The target is a cupin domain-containing protein from Roseicella, and the sequence here may be just one domain of it. The site is a patch of beta strands and neighbouring loops, rich in threonine, leucine and alanine.

Target sequence: MHSHQVIDGTHLCFSDRCGTTARVAAQHRRQTATGPQDPKGRYAMDDVTIRPAAGRTTKPAPAASFTGTVLQDSLATPEAPSRTSATLVTFTPGARTNWHHHKTRQVLVATHGTGMVQVKGKPPRWLRAGDVAVVPPGIVHWHGAIAGQLFAHISFVETDGPDNTTWLEPVEEAEYRSVAVAPEG

Starting design, a helical minibinder of 68 residues: MSRRERFERIAEEIADALRGDPSFREFVALLVASASDENIDGYLEAILLFLARRDPRVYREIERRLRR

This is the structural model for those sequences.
Amino acid sequence: MHSHQVIDGTHLCFSDRCGTTARVAAQHRRQTATGPQDPKGRYAMDDVTIRPAAGRTTKPAPAASFTGTVLQDSLATPEAPSRTSATLVTFTPGARTNWHHHKTRQVLVATHGTGMVQVKGKPPRWLRAGDVAVVPPGIVHWHGAIAGQLFAHISFVETDGPDNTTWLEPVEEAEYRSVAVAPEG
Amino acid sequence: MSRRERFERIAEEIADALRGDPSFREFVALLVASASDENIDGYLEAILLFLARRDPRVYREIERRLRR
Repeated sequence: MHSHQVIDGTHLCFSDRCGTTARVAAQHRRQTATGPQDPKGRYAMDDVTIRPAAGRTTKPAPAASFTGTVLQDSLATPEAPSRTSATLVTFTPGARTNWHHHKTRQVLVATHGTGMVQVKGKPPRWLRAGDVAVVPPGIVHWHGAIAGQLFAHISFVETDGPDNTTWLEPVEEAEYRSVAVAPEG
Repeated sequence: MSRRERFERIAEEIADALRGDPSFREFVALLVASASDENIDGYLEAILLFLARRDPRVYREIERRLRR
């Protein structure tokens, strides 16, 4: 948050409290129209929003970027000034990402089962429920379930727009099997 | 009863328990079709995890029956 050293024009309002809800922009916002208004819009501005797990939409992950059946639940999307993107990712046994990297760091919080994360050229590391992996920006890696077991994690990345992720080649089955069954202590 | 047959029976029971949710039934069918004989236990765990996320009450009922 930049201090408002230079103030004018409601410029700072594409977010939080400054942007104000669907009422954006100077004067063209319905500042006075907040009387009988959408309760959801008011909740979003000054209260917590609860999105129940039962109501979440689950989608298959793109086949071009994943091997095996992988399911994704969007938990949070970036809304300026927030850059937070959070996705719950569930890998069925044997499923994994392609090699990839991000412009910002990726934080993986394991929530269920046992998985693996590996930086290209480095030994693989196990990731168990409760563990956290932090992958620096630009570091080529993959992650997914170990063989024979389901794995789920929440993925956090900070993004300002599209193309935060560069997807590379799949992790070949033989390479996967060589590391997913030979854990590194 | 083979492990595969037991898996398929349990998965069908789970899908039927939430028959008012066609998208959940489709997910269960996808997971059953994706499972191999070597990975069945992991896929059953996945189905139960998704059931618990969707309807904890039904999950507990199913889990109780599977343990006894």

All structures and effects on binding below come from computation, not from experiment. Each candidate is made from the best design so far, initially the starting design, and compared with it. Mutations are always in the binder.

The first candidate is E45D, in helix 3. The starting design has no reliable placement on the target, so E45 has no contacts to report. Set against that design, the mutation is predicted to be equivalent and is not kept. The shorter acid leaves the placement just as uncertain.

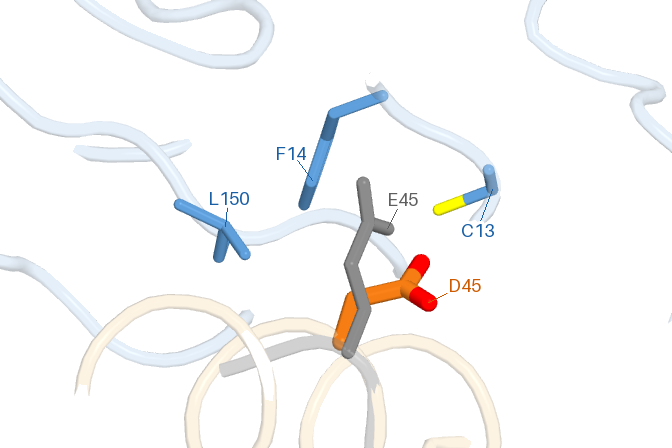
E45D near target C13, F14 and L150, with the old side chain in gray, the new one in orange and target residues in blue. Only one of the repeated predictions is pictured each time, with dashes for its possible hydrogen bonds; the text follows the consensus of the predictions, so the two can differ.

F50K replaces an aromatic residue in helix 3, also without assignable contacts. Calculations indicate that it is neutral toward complex formation, and F50 stays. Lysine brings no defined binding mode, so this tie says little about what the position needs.

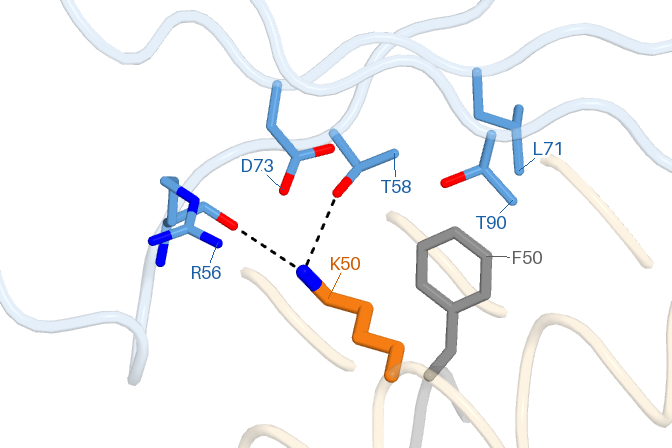
F50K with target R56, T58, L71, D73 and T90.

A46K puts a long, charged side chain in place of a helix 3 alanine whose partners are likewise unknown. Against the target, this form is predicted to perform worse than the best design so far, and it is dropped. Neither version docks convincingly, so contacts cannot explain the difference.

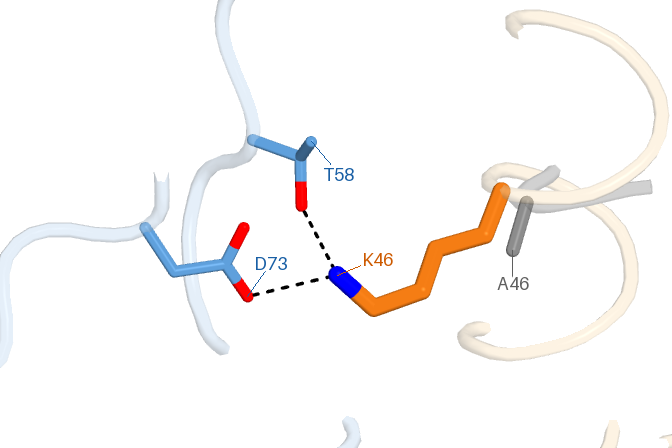
A46K with target T58 and D73.

L30P changes helix 2, where L30 has no established partner. It would seem from the model that affinity ends up higher, and this becomes the best design so far. The binder now takes a defined position, with P30 against target T69. Proline usually bends or weakens a helix, so a change in local shape may matter more than that contact.

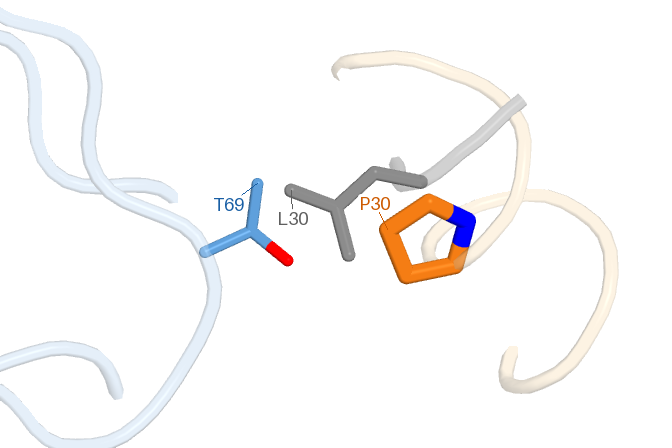
L30P with target T69.

P30Y exchanges the proline resting on target T69 for a large aromatic residue. Given this mutation, the variant is expected to fall short of the best design so far, and P30 stays. The placement becomes uncertain again. Tyrosine may not fit the interface as it is arranged in this background.

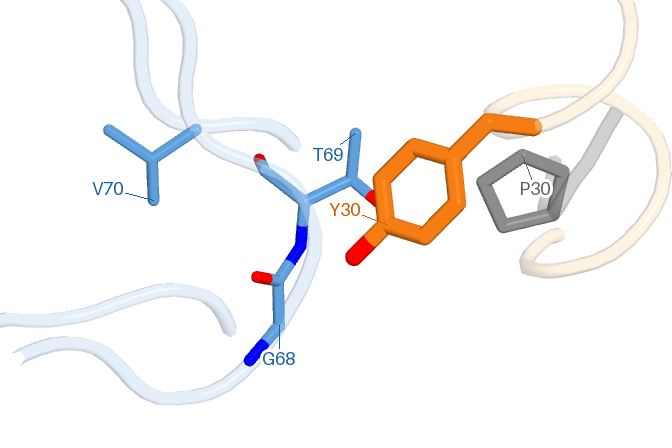
P30Y with target G68, T69 and V70.

E45K reverses the charge of a residue that only grazes target L150. Introduced into the binder, it gives a predicted affinity that is severely compromised, and it is discarded. No dependable binding mode remains. Such a light contact does not account for the loss, though a positive charge may be unwelcome here.

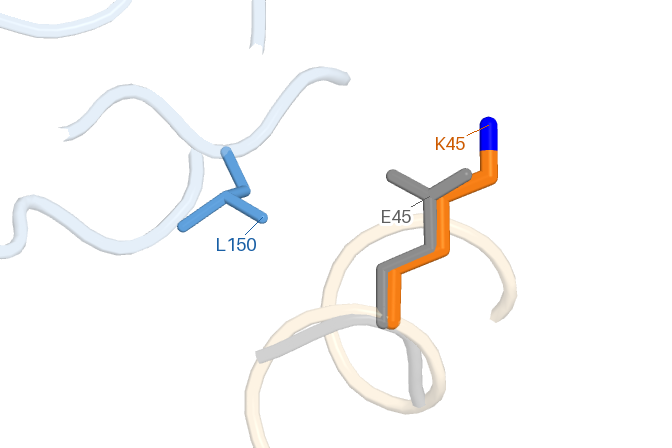
E45K with target L150.

E38K is another charge reversal, at a binder loop residue that forms a salt bridge with target R177. Compared with the best design so far, it is computed to be worse and is not kept. K38 merely brushes target G148. The likely cause is the loss of the salt bridge, since lysine cannot pair with arginine.

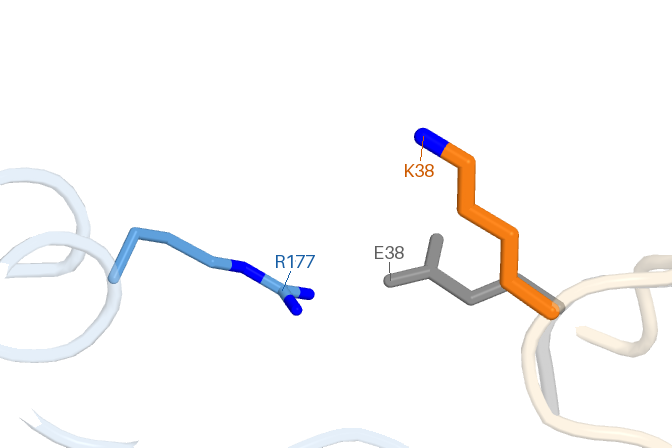
E38K with target R177.

E45F places a hydrophobic ring where glutamate lightly touches target L150. Calculations indicate that it strongly disfavors complex formation, so E45 stays. The binder again loses its defined placement. Positive charge therefore cannot be the whole story at this position: a bulkier side chain, or simply removal of the acid, could explain both this result and that of E45K.

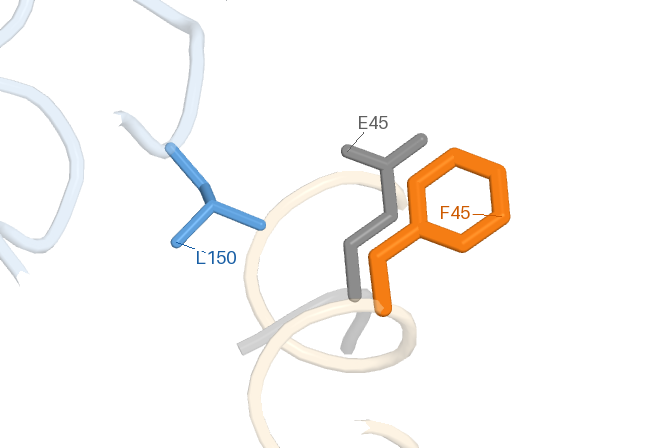
E45F with target L150.

P30E puts an acid in place of the proline that lies against target T69. This form is predicted to perform worse against the target than the best design so far, and it is set aside. Its position on the target is unresolved. Leucine, tyrosine and glutamate all share that problem, which suggests that this version of the binder depends on proline's particular shape.

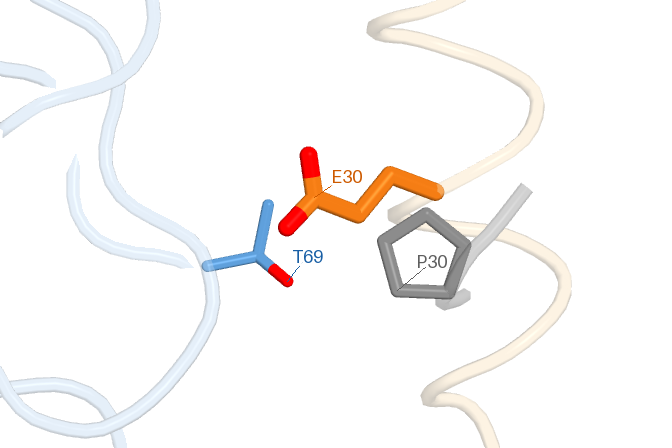
P30E with target T69.

F50L trims a ring that now packs against target T58 and L71. It would seem that the mutation leaves predicted affinity higher, and it is carried forward with P30. L50 keeps the L71 contact while the binder shifts. Binder F27 moves from target T69 and T92 onto T58, and binder R53 gains a backbone-to-backbone hydrogen bond with target A54. Binder S23 loses its hydrogen bond to the T58 backbone. The smaller hydrophobic side chain probably lets the helices settle into a better fit.

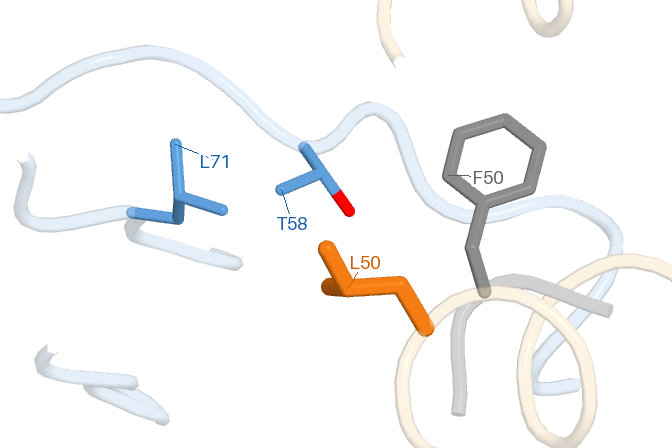
F50L with target T58 and L71.

R53P alters a well-connected residue in helix 3. Besides its backbone bond to target A54, binder R53 packs on target L88 and hydrogen bonds to T90, although it sits near the like charge of target R56. Given this mutation, the variant is expected to fall far short of the best design so far, and it is rejected. P53 touches only target A53. The binder shifts, and its R54 gains hydrogen bonds to target T58 and the R56 backbone. These apparently cannot make up for the lost arginine contacts, and proline may also distort the helix.

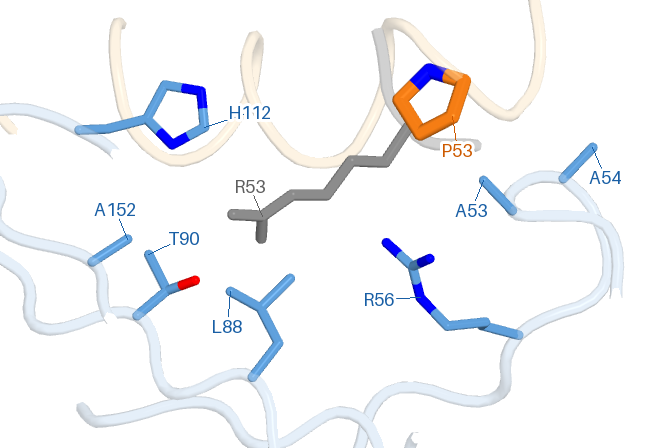
R53P with target A53, A54, R56, L88, T90, H112 and A152.

A52V enlarges a helix 3 residue that has no consistent contact with the target. Introduced into the binder, it gives a sharply reduced predicted affinity, so A52 stays. The complex no longer has a reliable arrangement. Direct contacts offer no explanation, but beta-branched valine suits a helix less well than alanine and may disturb the binder's own packing.

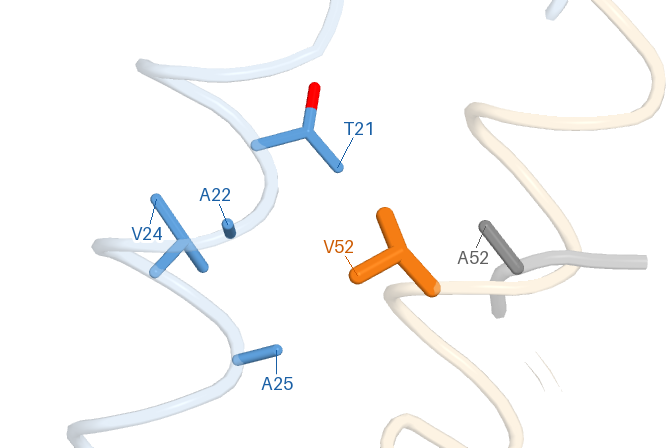
A52V with target T21, A22, V24 and A25.

F27I replaces the helix 2 ring that lies against target T58 and L71. Relative to the best design so far, it is predicted to be better, and it joins P30 and L50. The binder shifts again, with I27 packing on L71. As at position 50, a compact aliphatic side chain seems to fit beside this target leucine better than phenylalanine does.

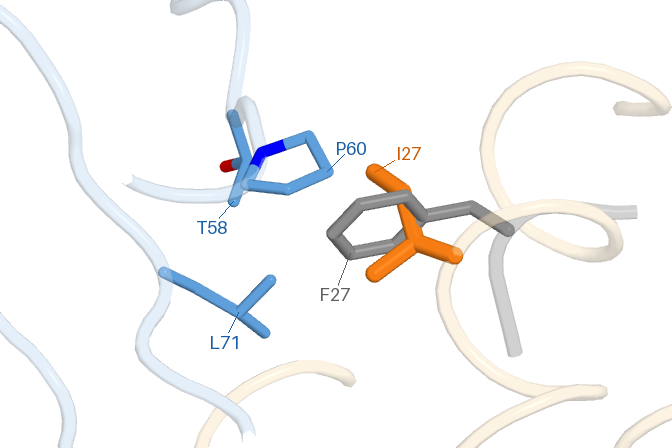
F27I with target T58, P60 and L71.

Y43F removes the hydroxyl from a helix 3 tyrosine that hydrogen bonds to target T92 and packs against T92 and P93. Calculations indicate that the change is neutral toward complex formation, and Y43 is retained. F43 keeps both packing contacts. The ring thus appears to do the useful work, with the hydrogen bond adding little.

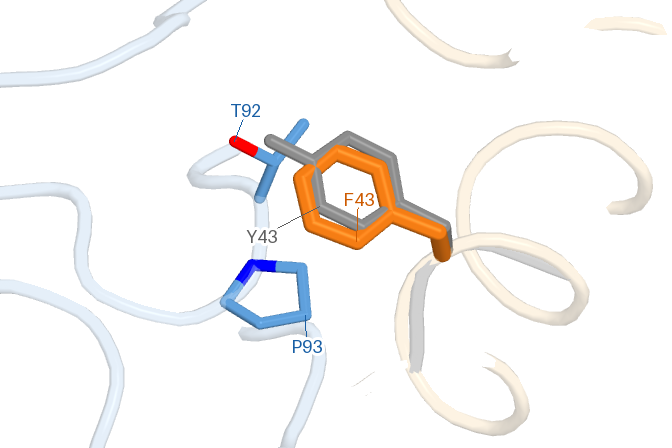
Y43F with target T92 and P93.

L31G removes a helix 2 side chain that rests on target T92. Against the target, this form is predicted to perform far worse than the best design so far, and it is dropped. G31 makes no lasting contact and the binder moves. Its L49 leaves target L150, its L50 trades L71 for T58, and its N39 gains a hydrogen bond to the backbone of target G148. Glycine probably both leaves a gap and loosens the helix, disturbing packing well beyond position 31.

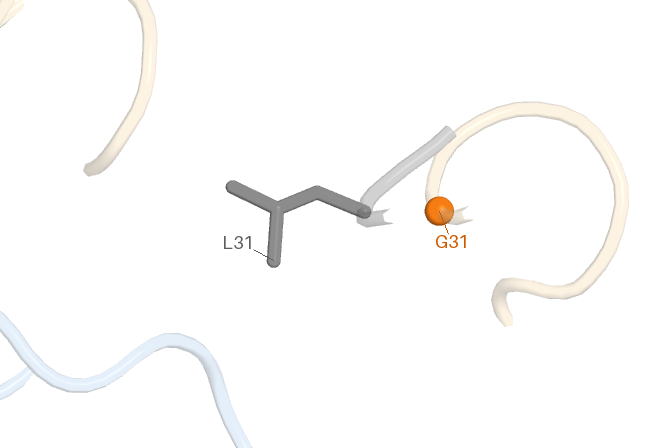
L31G, with no target residue close enough to be drawn.

P30Y is tried again, now in a binder carrying I27 and L50, where P30 has no steady partner on the target. It would seem from the calculations that affinity is left higher, and this becomes the best design so far. Y30 packs against target P60, T69 and L71. As the binder shifts, its I27 gains target K59, and its Y43 packs on and hydrogen bonds to T69. Binder N39 and Y43 leave target P93, and binder R53 loses its backbone bond to A54. The same mutation is unfavorable in the earlier background, so the two phenylalanine replacements may have repositioned the binder enough to admit a ring here. Whether both are needed is untested.

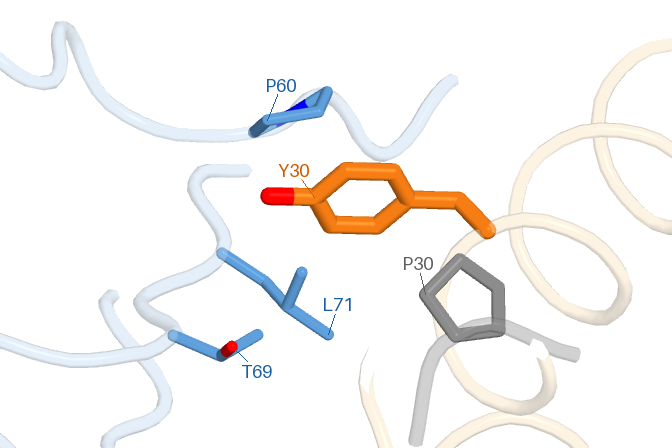
P30Y with target P60, T69 and L71.

E45D also returns, with E45 now hydrogen bonding to target H112 and packing against L150. Given this mutation, the variant is expected to equal the best design so far in binding, and E45 stays. D45 only skims L150. The binder shifts, with its Y30 leaving target T69 and its A46 leaving L150. The contacts do not explain why these losses cost so little, but the tie fits the idea that keeping an acid here matters more than its exact reach.

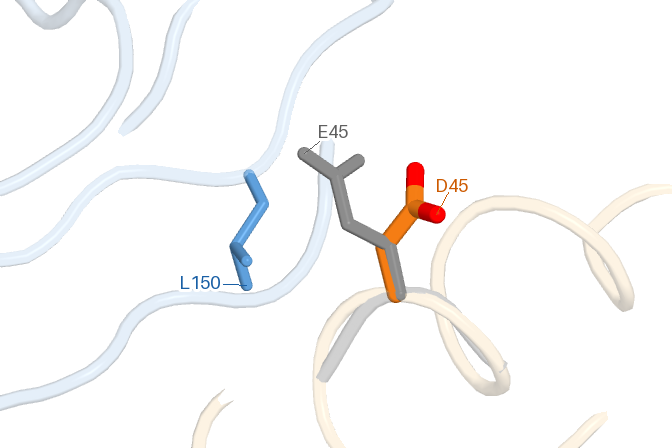
E45D with target L150.

The best design overall carries F27I, L30Y (reached by way of proline) and F50L. It is predicted to bind far better than the starting design, and its modelled interface is well defined.

Final sequence: MSRRERFERIAEEIADALRGDPSFREIVAYLVASASDENIDGYLEAILLLLARRDPRVYREIERRLRR

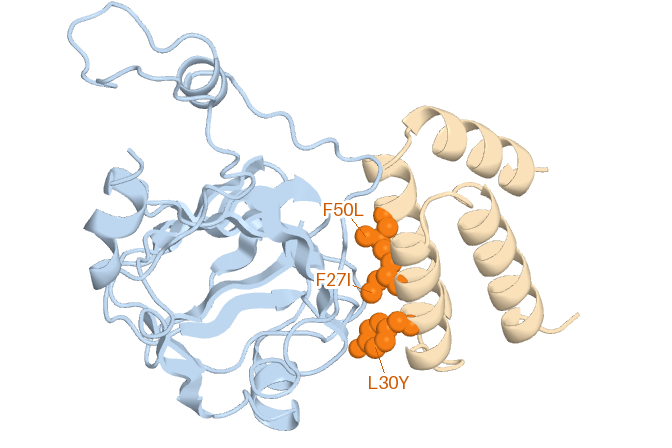
The final complex, with the target in pale blue, the binder in pale orange and the side chains that differ from the start as orange spheres.

The predictions favor a hydrophobic cluster around target L71, formed by binder I27, Y30, L31 and L50. Positions 27 and 50 do better with aliphatic side chains than with phenylalanine, and I27 also covers target T58, K59 and P60. Tyrosine at 30 spans target P60, T69 and L71, but is favored only in the background with those smaller residues. Position 31 does much better with leucine than with glycine.

Along helix 3, the models favor keeping a ring at 43, beside target T69 and T92, with its hydroxyl dispensable where tested. An acid suits position 45, near target H112 and L150, while binder A46 and L49 add packing on L150. Binder R53 reaches target L88 and T90, and binder R54, which is never mutated, hydrogen bonds to T58 and the R56 backbone.

The predictions argue against lysine or phenylalanine at 45, glycine at 31, valine at 52 and proline at 53. Lysine at 38 or 46 and glutamate at 30 are also disfavored, though tested only in earlier backgrounds. Because the modelled binder shifts as its side chains change, a mutation disfavored in one background can be worth retesting in another.